User: The target is a YbaB/EbfC DNA-binding family protein from an unclassified Mycobacterium, and the design is a 75-residue minibinder.

Target: MSGLAEAVMARLAEQRDLVAAVDEQIKSMSVRVTSRDHNVRVRVDGYGAMTDLWLGPSAHRLGPSVLAALIVETARVAEALVTERCNYLASELGARLAQLQQQKVSD

Starting design: SLYLQVADIDAKEANGEITPEEKSAEVEAVVARWIENGDDPGADIDEEELRKKIKKRYPKAFKKRYGPKFGDLLQ

Predicted complex (target, then binder):
């Protein structure tokens, strides 16, 4: 009862669902990094956006220059981790699409 | 409020509006004021408007960074 047309439509639906799942993973991503001295914690999302910043109770004792540098570095580490996760997702998506055999390159 | 001011500066740098060096200087200035005054002592900042600006900047930077890696899917 399944025709060739039904098989093609099912494959296209699988590709659409895979793309939607990856997009949802990026949108829902949350990475939290705490500095080594525990004075700074940063959360970033899949876009790399800073979504939270926490400072420890004694963070002000570092002074503005040291504390600012620590905030910037902690955020950089969090963004790098999100970037690595996004690169991994892109690679896995590419491999999975190749398995499904057809991006429509030959059209 | 410190979080929002820092997040705004971070978003500007991520979007190419300021350099990393300018970001570092601006974060230090905001932190210095925070240390001297505690939490932002009633600065006239519309926090909801600032959150909207921050959220708009990052999707643009993401698309620029990941468009080629995701191929046709991010058209």
């Amino acid at each position: 009862m399944s025709g060739l047309a039904e098989a093609v439509m099912a494959r296209l639906a699988e590709q659409r669902d895979l793309v939607a799942a990856v997009d949802e993973q990026i949108k829902s991503m949350s990475v939290r990094v705490t500095s080594r001295d525990h004075n700074v914690r940063v959360r970033v999302d899949g876009y790399g956006a800073m979504t939270d910043l926490w400072l420890g109770p004694s963070a002000h004792r570092l002074g503005p220059s040291v504390l600012a540098a620590l905030i910037v570095e902690t955020a950089r580490v969090a963004e790098a981790l999100v970037t690595e996760r996004c690169n991994y997702l892109a690679s896995e998506l590419g491999a999975r699409l190749a398995q499904l055999q057809q991006q429509k390159v030959s059209d | 409020s410190l979080y929002l001011q820092v997040a705004d500066i971070d978003a500007k740098e991520a979007n190419g509006e300021i350099t990393p060096e300018e970001k570092s200087a601006e974060v230090e200035a905001v932190v210095a004021r925070w240390i001297e005054n505690g939490d932002d002592p009633g600065a006239d900042i519309d926090e909801e408007e600032l959150r909207k600006k921050i959220k708009k900047r990052y999707p643009k930077a993401f698309k620029k960074r990941y468009g080629p890696k995701f191929g046709d899917l991010l058209q």

How does the binder sit?

Model: Helix 1 lays Leu2, Tyr3, Val6 and Ala7 along the target's Met50 to Leu55, mostly strand. Helix 2 covers the target's His60 to Val72, with Glu28 and Val31 in the middle. Helix 3 sets Tyr58, Phe62, Tyr66 and Phe70 against the target's Tyr47 loop and nearby helices.

Every structure and outcome here comes from a computer prediction, with nothing measured in a lab. Each mutant is built on the best design so far, the template.

User: With Ile35→Trp and Phe62→Leu, would the binder hold the target more firmly?

Model: No, predicted binding is about as firm as before. In helix 2, Trp35 covers the target's His60, Gly63 and Pro64, as isoleucine does. The smaller Leu62 keeps the target's Tyr47 but loses Ile26. The starting design remains the template.

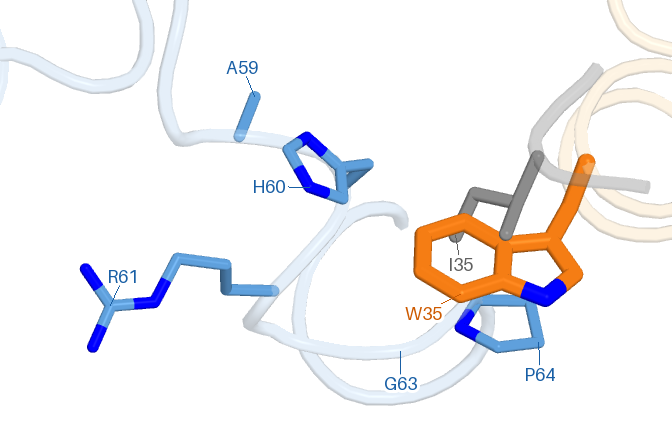
Ile35→Trp near the target's His60, Gly63 and Pro64, with the old side chain gray, the new one orange and target residues blue. Here and below, any dashes link polar atoms that lie close in one sampled model; the description keeps to bonds found in a majority of the models.

User: Do Glu28→Met and Val31→Ser make the binder stick better?

Model: No, predicted binding is far worse. The original pair covers the target's Pro64, Ser65, Leu67 and Ala68. The mutant cannot be placed reliably, so its contacts are unknown, though a small polar serine plausibly suits this largely nonpolar patch poorly.

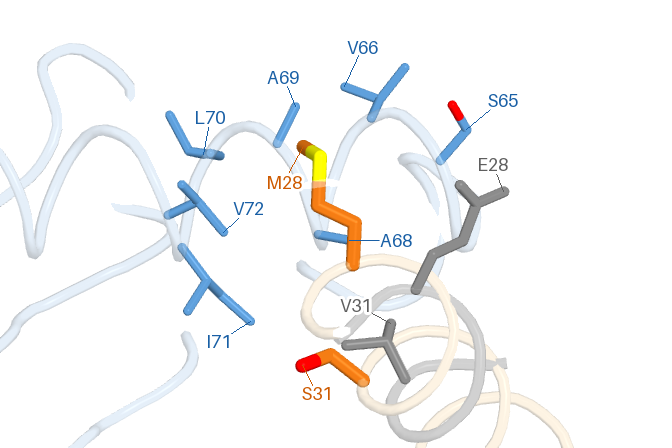
Glu28→Met and Val31→Ser laid onto the template's pose, near the target's Ser65, Ala68 and Ile71.

User: True or false: Glu28→Pro with Lys69→Ile weakens binding.

Model: True, it is predicted to become far weaker. Pro28 keeps the target's Ala68 but loses Pro64 and Ser65, while Ile69 settles against the target's Ala90, which lysine only grazes. Proline lacks a backbone hydrogen-bond donor and may distort helix 2.

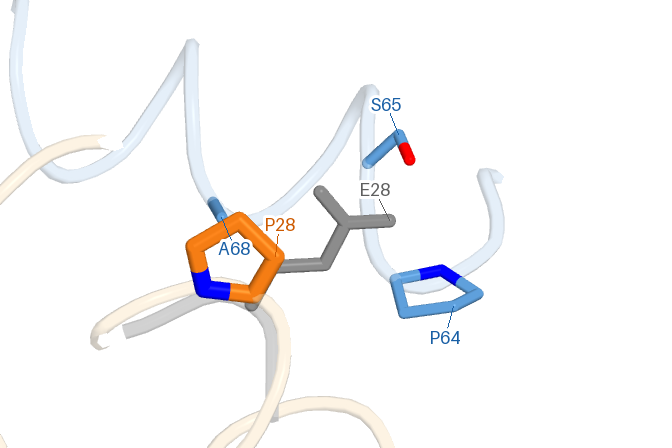
Glu28→Pro beside the target's Pro64, Ser65 and Ala68.

User: Would Phe62→Leu and Phe70→Leu give a firmer hold?

Model: No, the modelled hold is about the same. These helix 3 leucines retain the target's Tyr47, Ile26 and Ala90 between them, although position 62 loses Ile26 and position 70 loses Leu93. Leucine apparently supplies enough nonpolar surface.

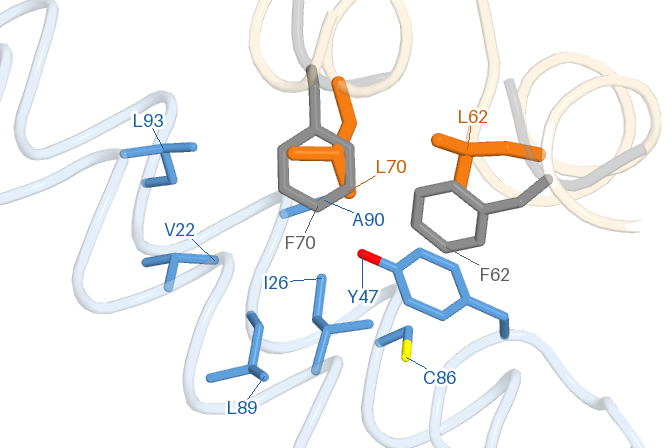
Phe62→Leu and Phe70→Leu among the target's Ile26, Tyr47, Ala90 and Leu93.

User: Does Val31→Met with Phe62→Leu improve binding?

Model: No, predicted binding stays roughly where it is. The longer Met31 keeps valine's partners and also reaches the target's Ile71, while Leu62 again gives up the target's Ile26. Position 31 seems to have room for a longer hydrophobic chain.

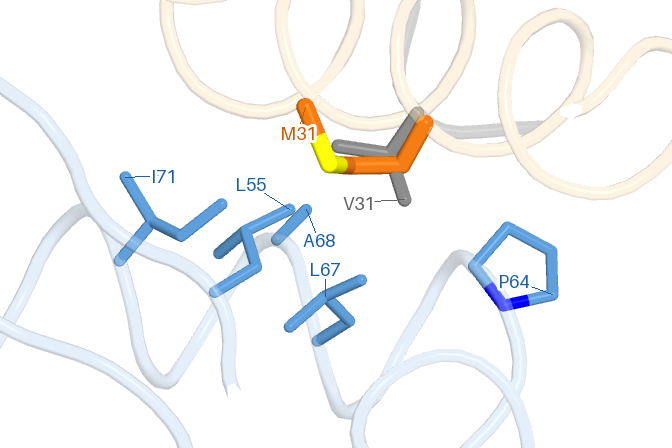
Val31→Met beside the target's Pro64, Leu67, Ala68 and Ile71.

User: True or false: Tyr3→Ala with Asp10→Asn makes a weaker binder.

Model: False; computed binding barely shifts. Ala3 surrenders tyrosine's packing and its hydrogen bonds to the backbone of the target's Met50 and Thr51. Further along helix 1, Asn10 forms a hydrogen bond with the target's Glu79, which aspartate would tend to repel. That gain may offset the loss.

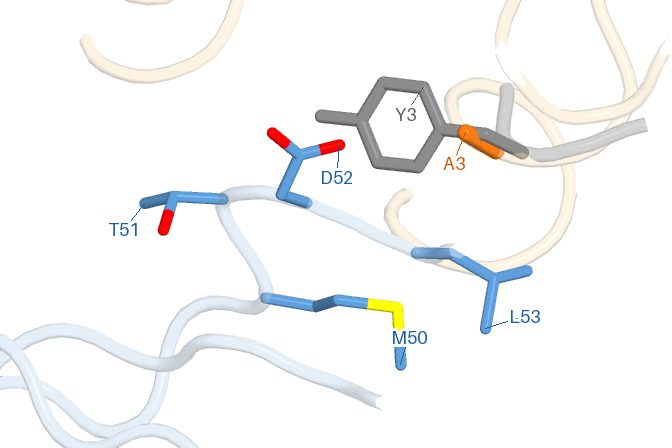
Tyr3→Ala over the target's Met50 to Leu53.

User: Would the binder grip more firmly with Leu2→Lys and Tyr3→Phe?

Model: No, far less firmly in the prediction. Lys2 loses leucine's contact with the target's Leu55. Phe3 still lies along the target's Met50 to Leu53, without the hydrogen bonds. The previous mutant tolerates losing those same interactions, so a charge beside a nonpolar patch may be the trouble.

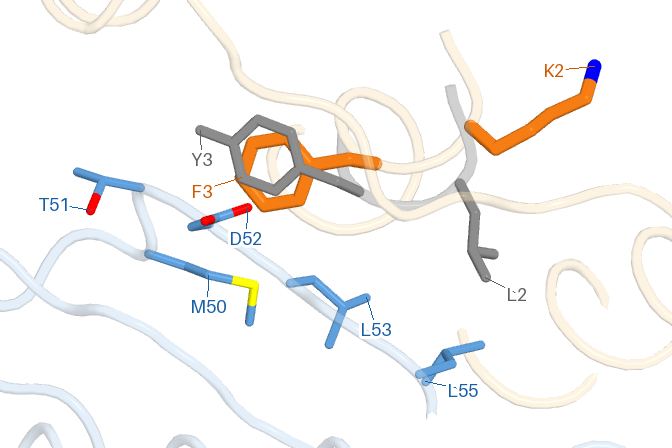
Leu2→Lys and Tyr3→Phe along the target's Met50 to Leu53 and Leu55.

User: Do Glu28→Ser and Arg65→Glu help it stick?

Model: No, expected binding is far worse, and no dependable pose emerges. Serine offers less reach across the target's Pro64, Ser65 and Ala68. In helix 3, Arg65 forms a salt bridge with the target's Glu79, so reversing its charge could bring repulsion. Either replacement could be responsible.

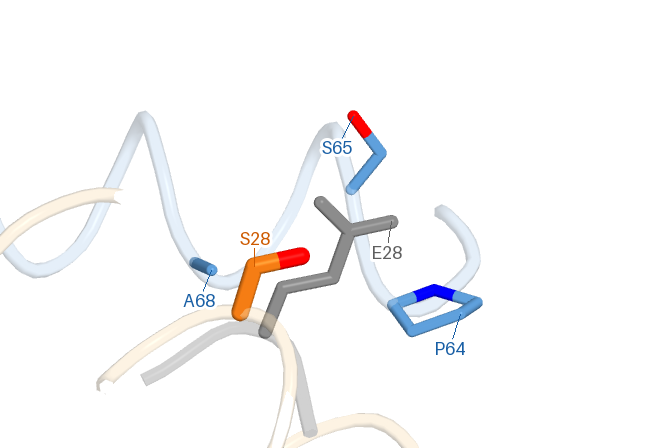
Glu28→Ser near the target's Pro64, Ser65 and Ala68.

User: True or false: Tyr58→Phe with Tyr66→Arg loosens the hold.

Model: True, the predicted hold is far weaker. In the template, Tyr58 rests on the target's Tyr47 to Ala49, and Tyr66 meets its Cys86 and hydrogen-bonds to its Thr83. The mutant's placement is uncertain, but charged arginine may be a poor substitute for a ring on that uncharged surface.

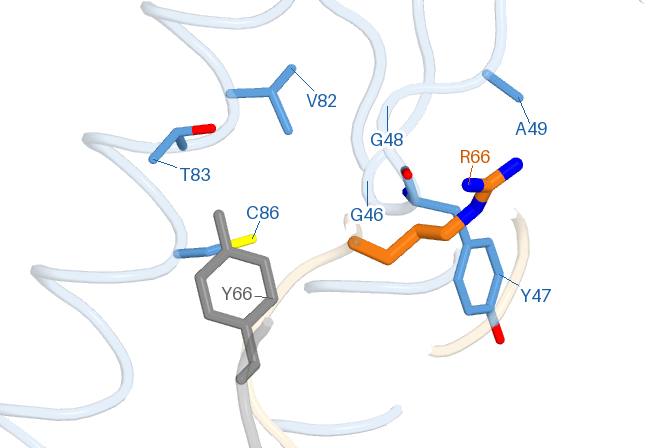
Tyr66→Arg laid onto the template's pose, near the target's Tyr47, Thr83 and Cys86.

User: With Ala32→Trp and Tyr58→Ile, would it hold more tightly?

Model: No, about as tightly, by prediction. Trp32 touches only the target's Pro64, just as alanine does, so its bulk finds no new partner. Ile58 keeps the target's Tyr47 and Ala49 but loses Gly48, suggesting that this loop can accept a nonaromatic partner.

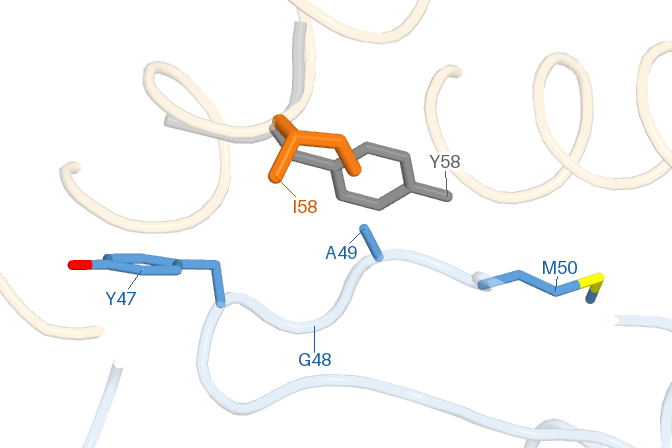
Tyr58→Ile against the target's Tyr47 to Met50.

User: Does Val6→Ala with Tyr58→Trp improve binding?

Model: No, modelled binding is far worse. Ala6 still meets the target's Met50 but falls short of Leu53, and the binder's Tyr3 loses its hydrogen bond to that methionine's backbone. Trp58 retains tyrosine's loop contacts. Thinner packing under helix 1 is a plausible cause, though tryptophan's bulk may contribute.

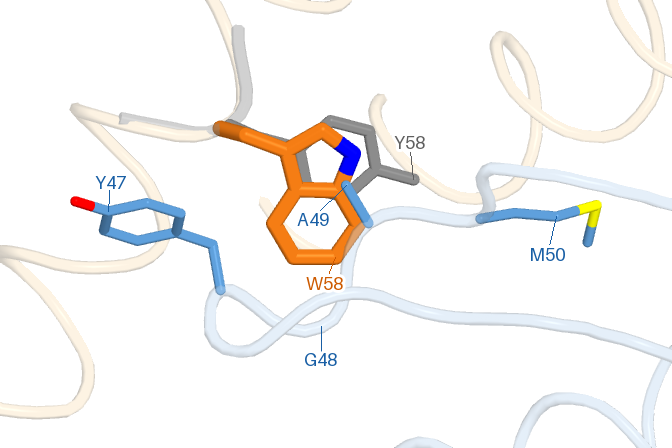
Tyr58→Trp against the target's Tyr47 to Met50.

User: True or false: Ala7→Tyr with Phe62→Val weakens the binder.

Model: True, its predicted binding falls sharply. Tyr7 gains nothing beyond alanine's contact with the target's Met50, and Val62 loses the target's Ile26. Leu62 loses that too with little effect, so this contact alone does not explain the fall. Crowding at 7 or valine's lower helix propensity might.

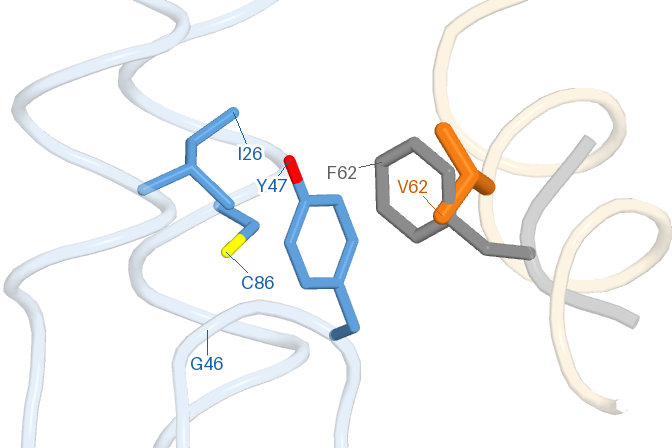
Phe62→Val among the target's Ile26, Tyr47 and Cys86.

User: Would Tyr3→Thr and Ala7→Lys make the hold firmer?

Model: No, it is expected to be far looser. Thr3 only brushes the target's Leu53, and Lys7 its Met50 and Thr51. The binder shifts, and its Leu2 leaves the target's Leu55. Helix 1 appears to lose its footing when a ring is removed and a charge added together.

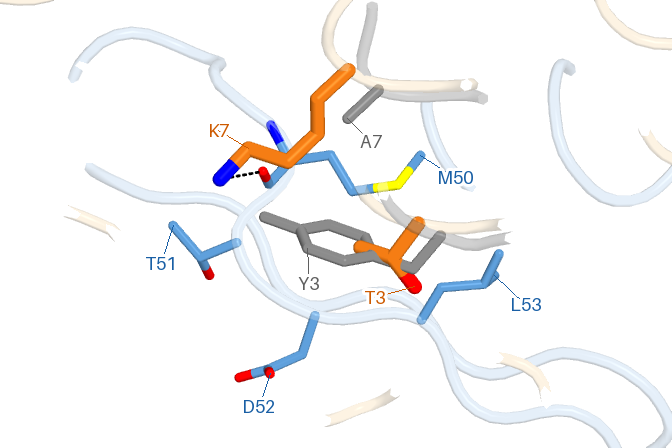
Tyr3→Thr and Ala7→Lys along the target's Met50 to Leu53.

User: Do Tyr3→Phe and Tyr66→Met make it stick better?

Model: Yes, predicted binding improves, and this mutant becomes the template. Phe3 keeps the packing on the target's Met50 to Leu53 without tyrosine's hydrogen bonds. Met66 gives up the target's Thr83 but stays on Cys86, which the binder's Phe62 now reaches too. Flexible methionine may let helix 3 settle better, though neither replacement is tested alone.

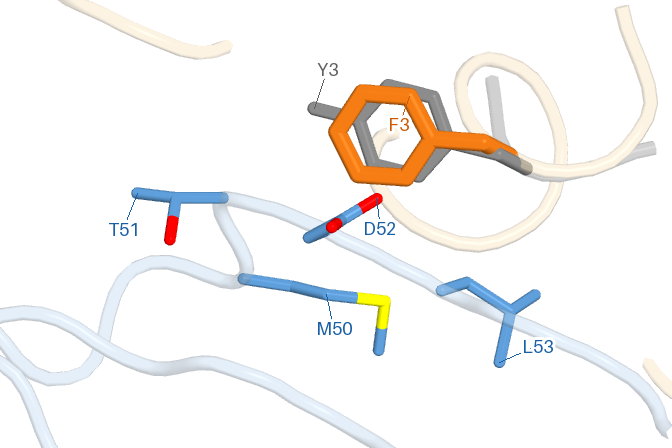
Tyr3→Phe over the target's Met50 to Leu53.

User: True or false: adding Ala14→Leu and Pro59→Ile weakens binding.

Model: False, it is predicted to become stronger, and both join the template. Ile59 rests against the target's Tyr47, which proline only skims. Leu14 in helix 1 brushes the target's Gly48 and Glu79, where alanine has no steady contact. The binder's Lys55 gains a salt bridge to the target's Asp45 and packing against its Tyr47 and Ala49. Replacing proline may help helix 3 fit this loop.

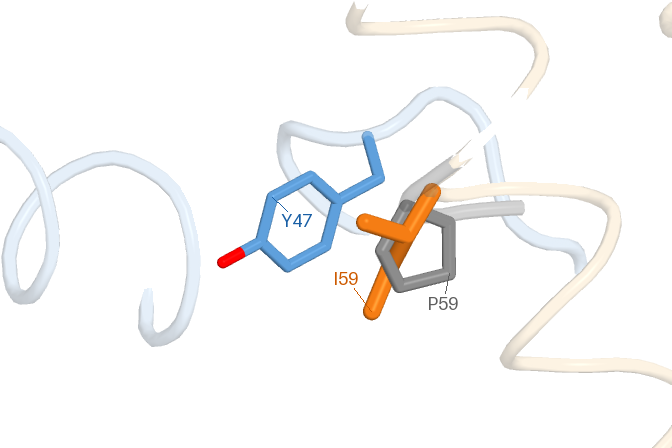
Pro59→Ile beside the target's Tyr47.

User: Would Ala7→Glu and Trp34→Phe give this template a firmer grip?

Model: No, the computed grip is weaker. Glu7 presses on the target's Met50, which alanine now only grazes, while Phe34 keeps tryptophan's contact with the target's Leu55. The binder's Lys55 also loses its loop packing. A carboxylate against methionine may be unfavorable, or the smaller ring may cover less.

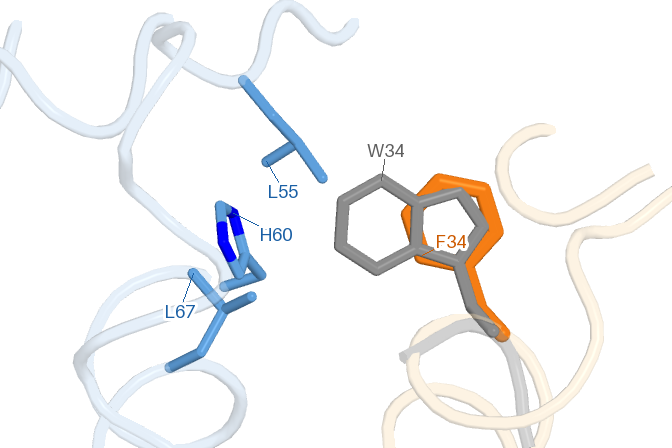
Trp34→Phe near the target's Leu55, His60 and Leu67.

User: Does Val31→Lys with Tyr58→Val help binding?

Model: No, predicted binding is far worse, with no trustworthy placement. Lysine would bring a charge to valine's seat on the target's Pro64, Leu67 and Ala68. Val58 has no hydroxyl for the hydrogen bond that Tyr58 now makes to the target's Met50 backbone, and less surface for the loop. Both could contribute.

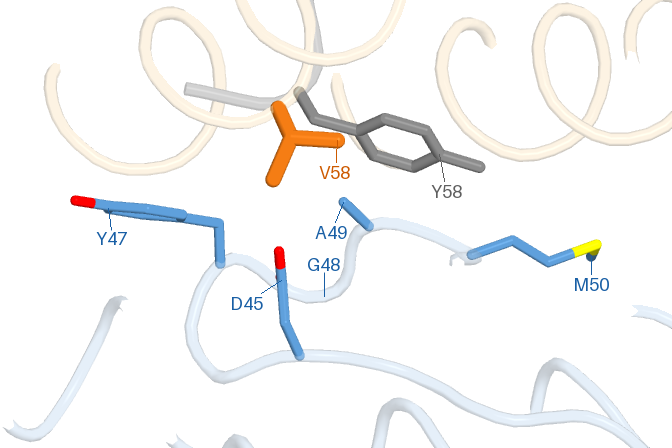
Tyr58→Val laid onto the template's pose, near the target's Asp45 and Tyr47 to Met50.

User: True or false: Leu14→His with Arg65→Leu makes a weaker binder.

Model: True, modelled binding weakens. His14 turns leucine's light touch on the target's Glu79 into packing and a hydrogen bond. Leu65 reaches the target's Ala90 but forfeits the hydrogen bond arginine now makes to the target's Tyr47 backbone. That loss may outweigh the new contacts.

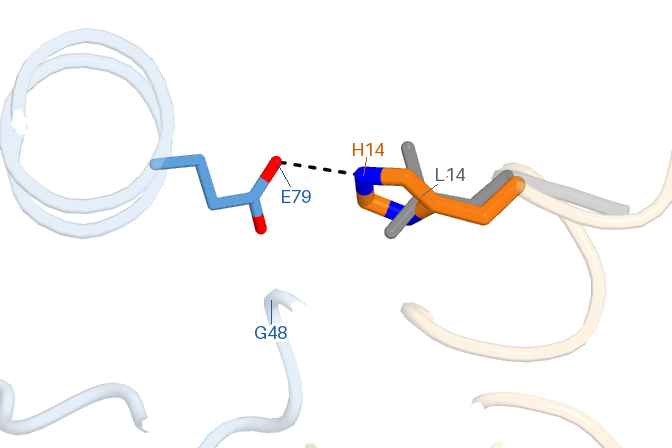
Leu14→His near the target's Gly48 and Glu79.

User: Which design is best overall?

Model: The template carrying Tyr3→Phe, Ala14→Leu, Pro59→Ile and Tyr66→Met. It is predicted to bind far better than the start, with a confidently modelled interface.

Final design: SLFLQVADIDAKELNGEITPEEKSAEVEAVVARWIENGDDPGADIDEEELRKKIKKRYIKAFKKRMGPKFGDLLQ

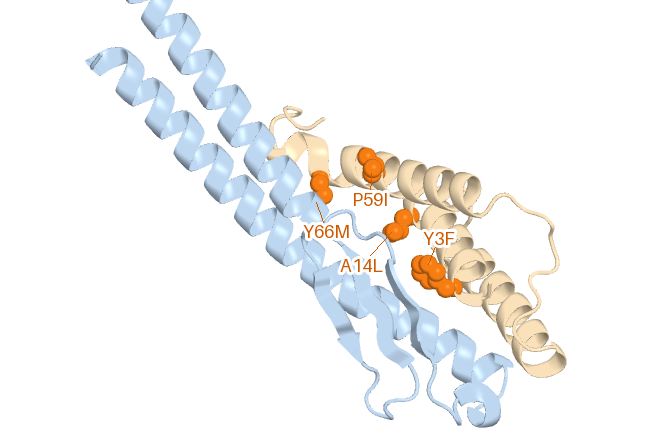
The final complex, with the target pale blue, the binder pale orange and side chains that differ from the start as orange spheres.

User: What does this target want from a binder?

Model: The predictions favor nonpolar packing in three areas, although paired replacements leave individual preferences as inferences. Along the target's Met50 to Leu55, they favor the binder's Leu2, Phe3 and Val6, with a small residue at 7. On the target's Pro64 to Val72, they favor valine or methionine at binder position 31, and keeping Glu28.

Around the target's Tyr47, Ile26 and Cys86, they favor sizeable hydrophobic side chains at binder positions 58, 59, 62, 66 and 70. The binder's Lys55 and Arg65 add polar links to the target's Asp45 and Tyr47 backbone, respectively.

They argue against charges at binder positions 2, 7, 31 and 66, proline at 28, shrinking Val6, valine at 58 or 62, and giving up Arg65. Extra bulk at 32 or 35 brings no evident predicted gain.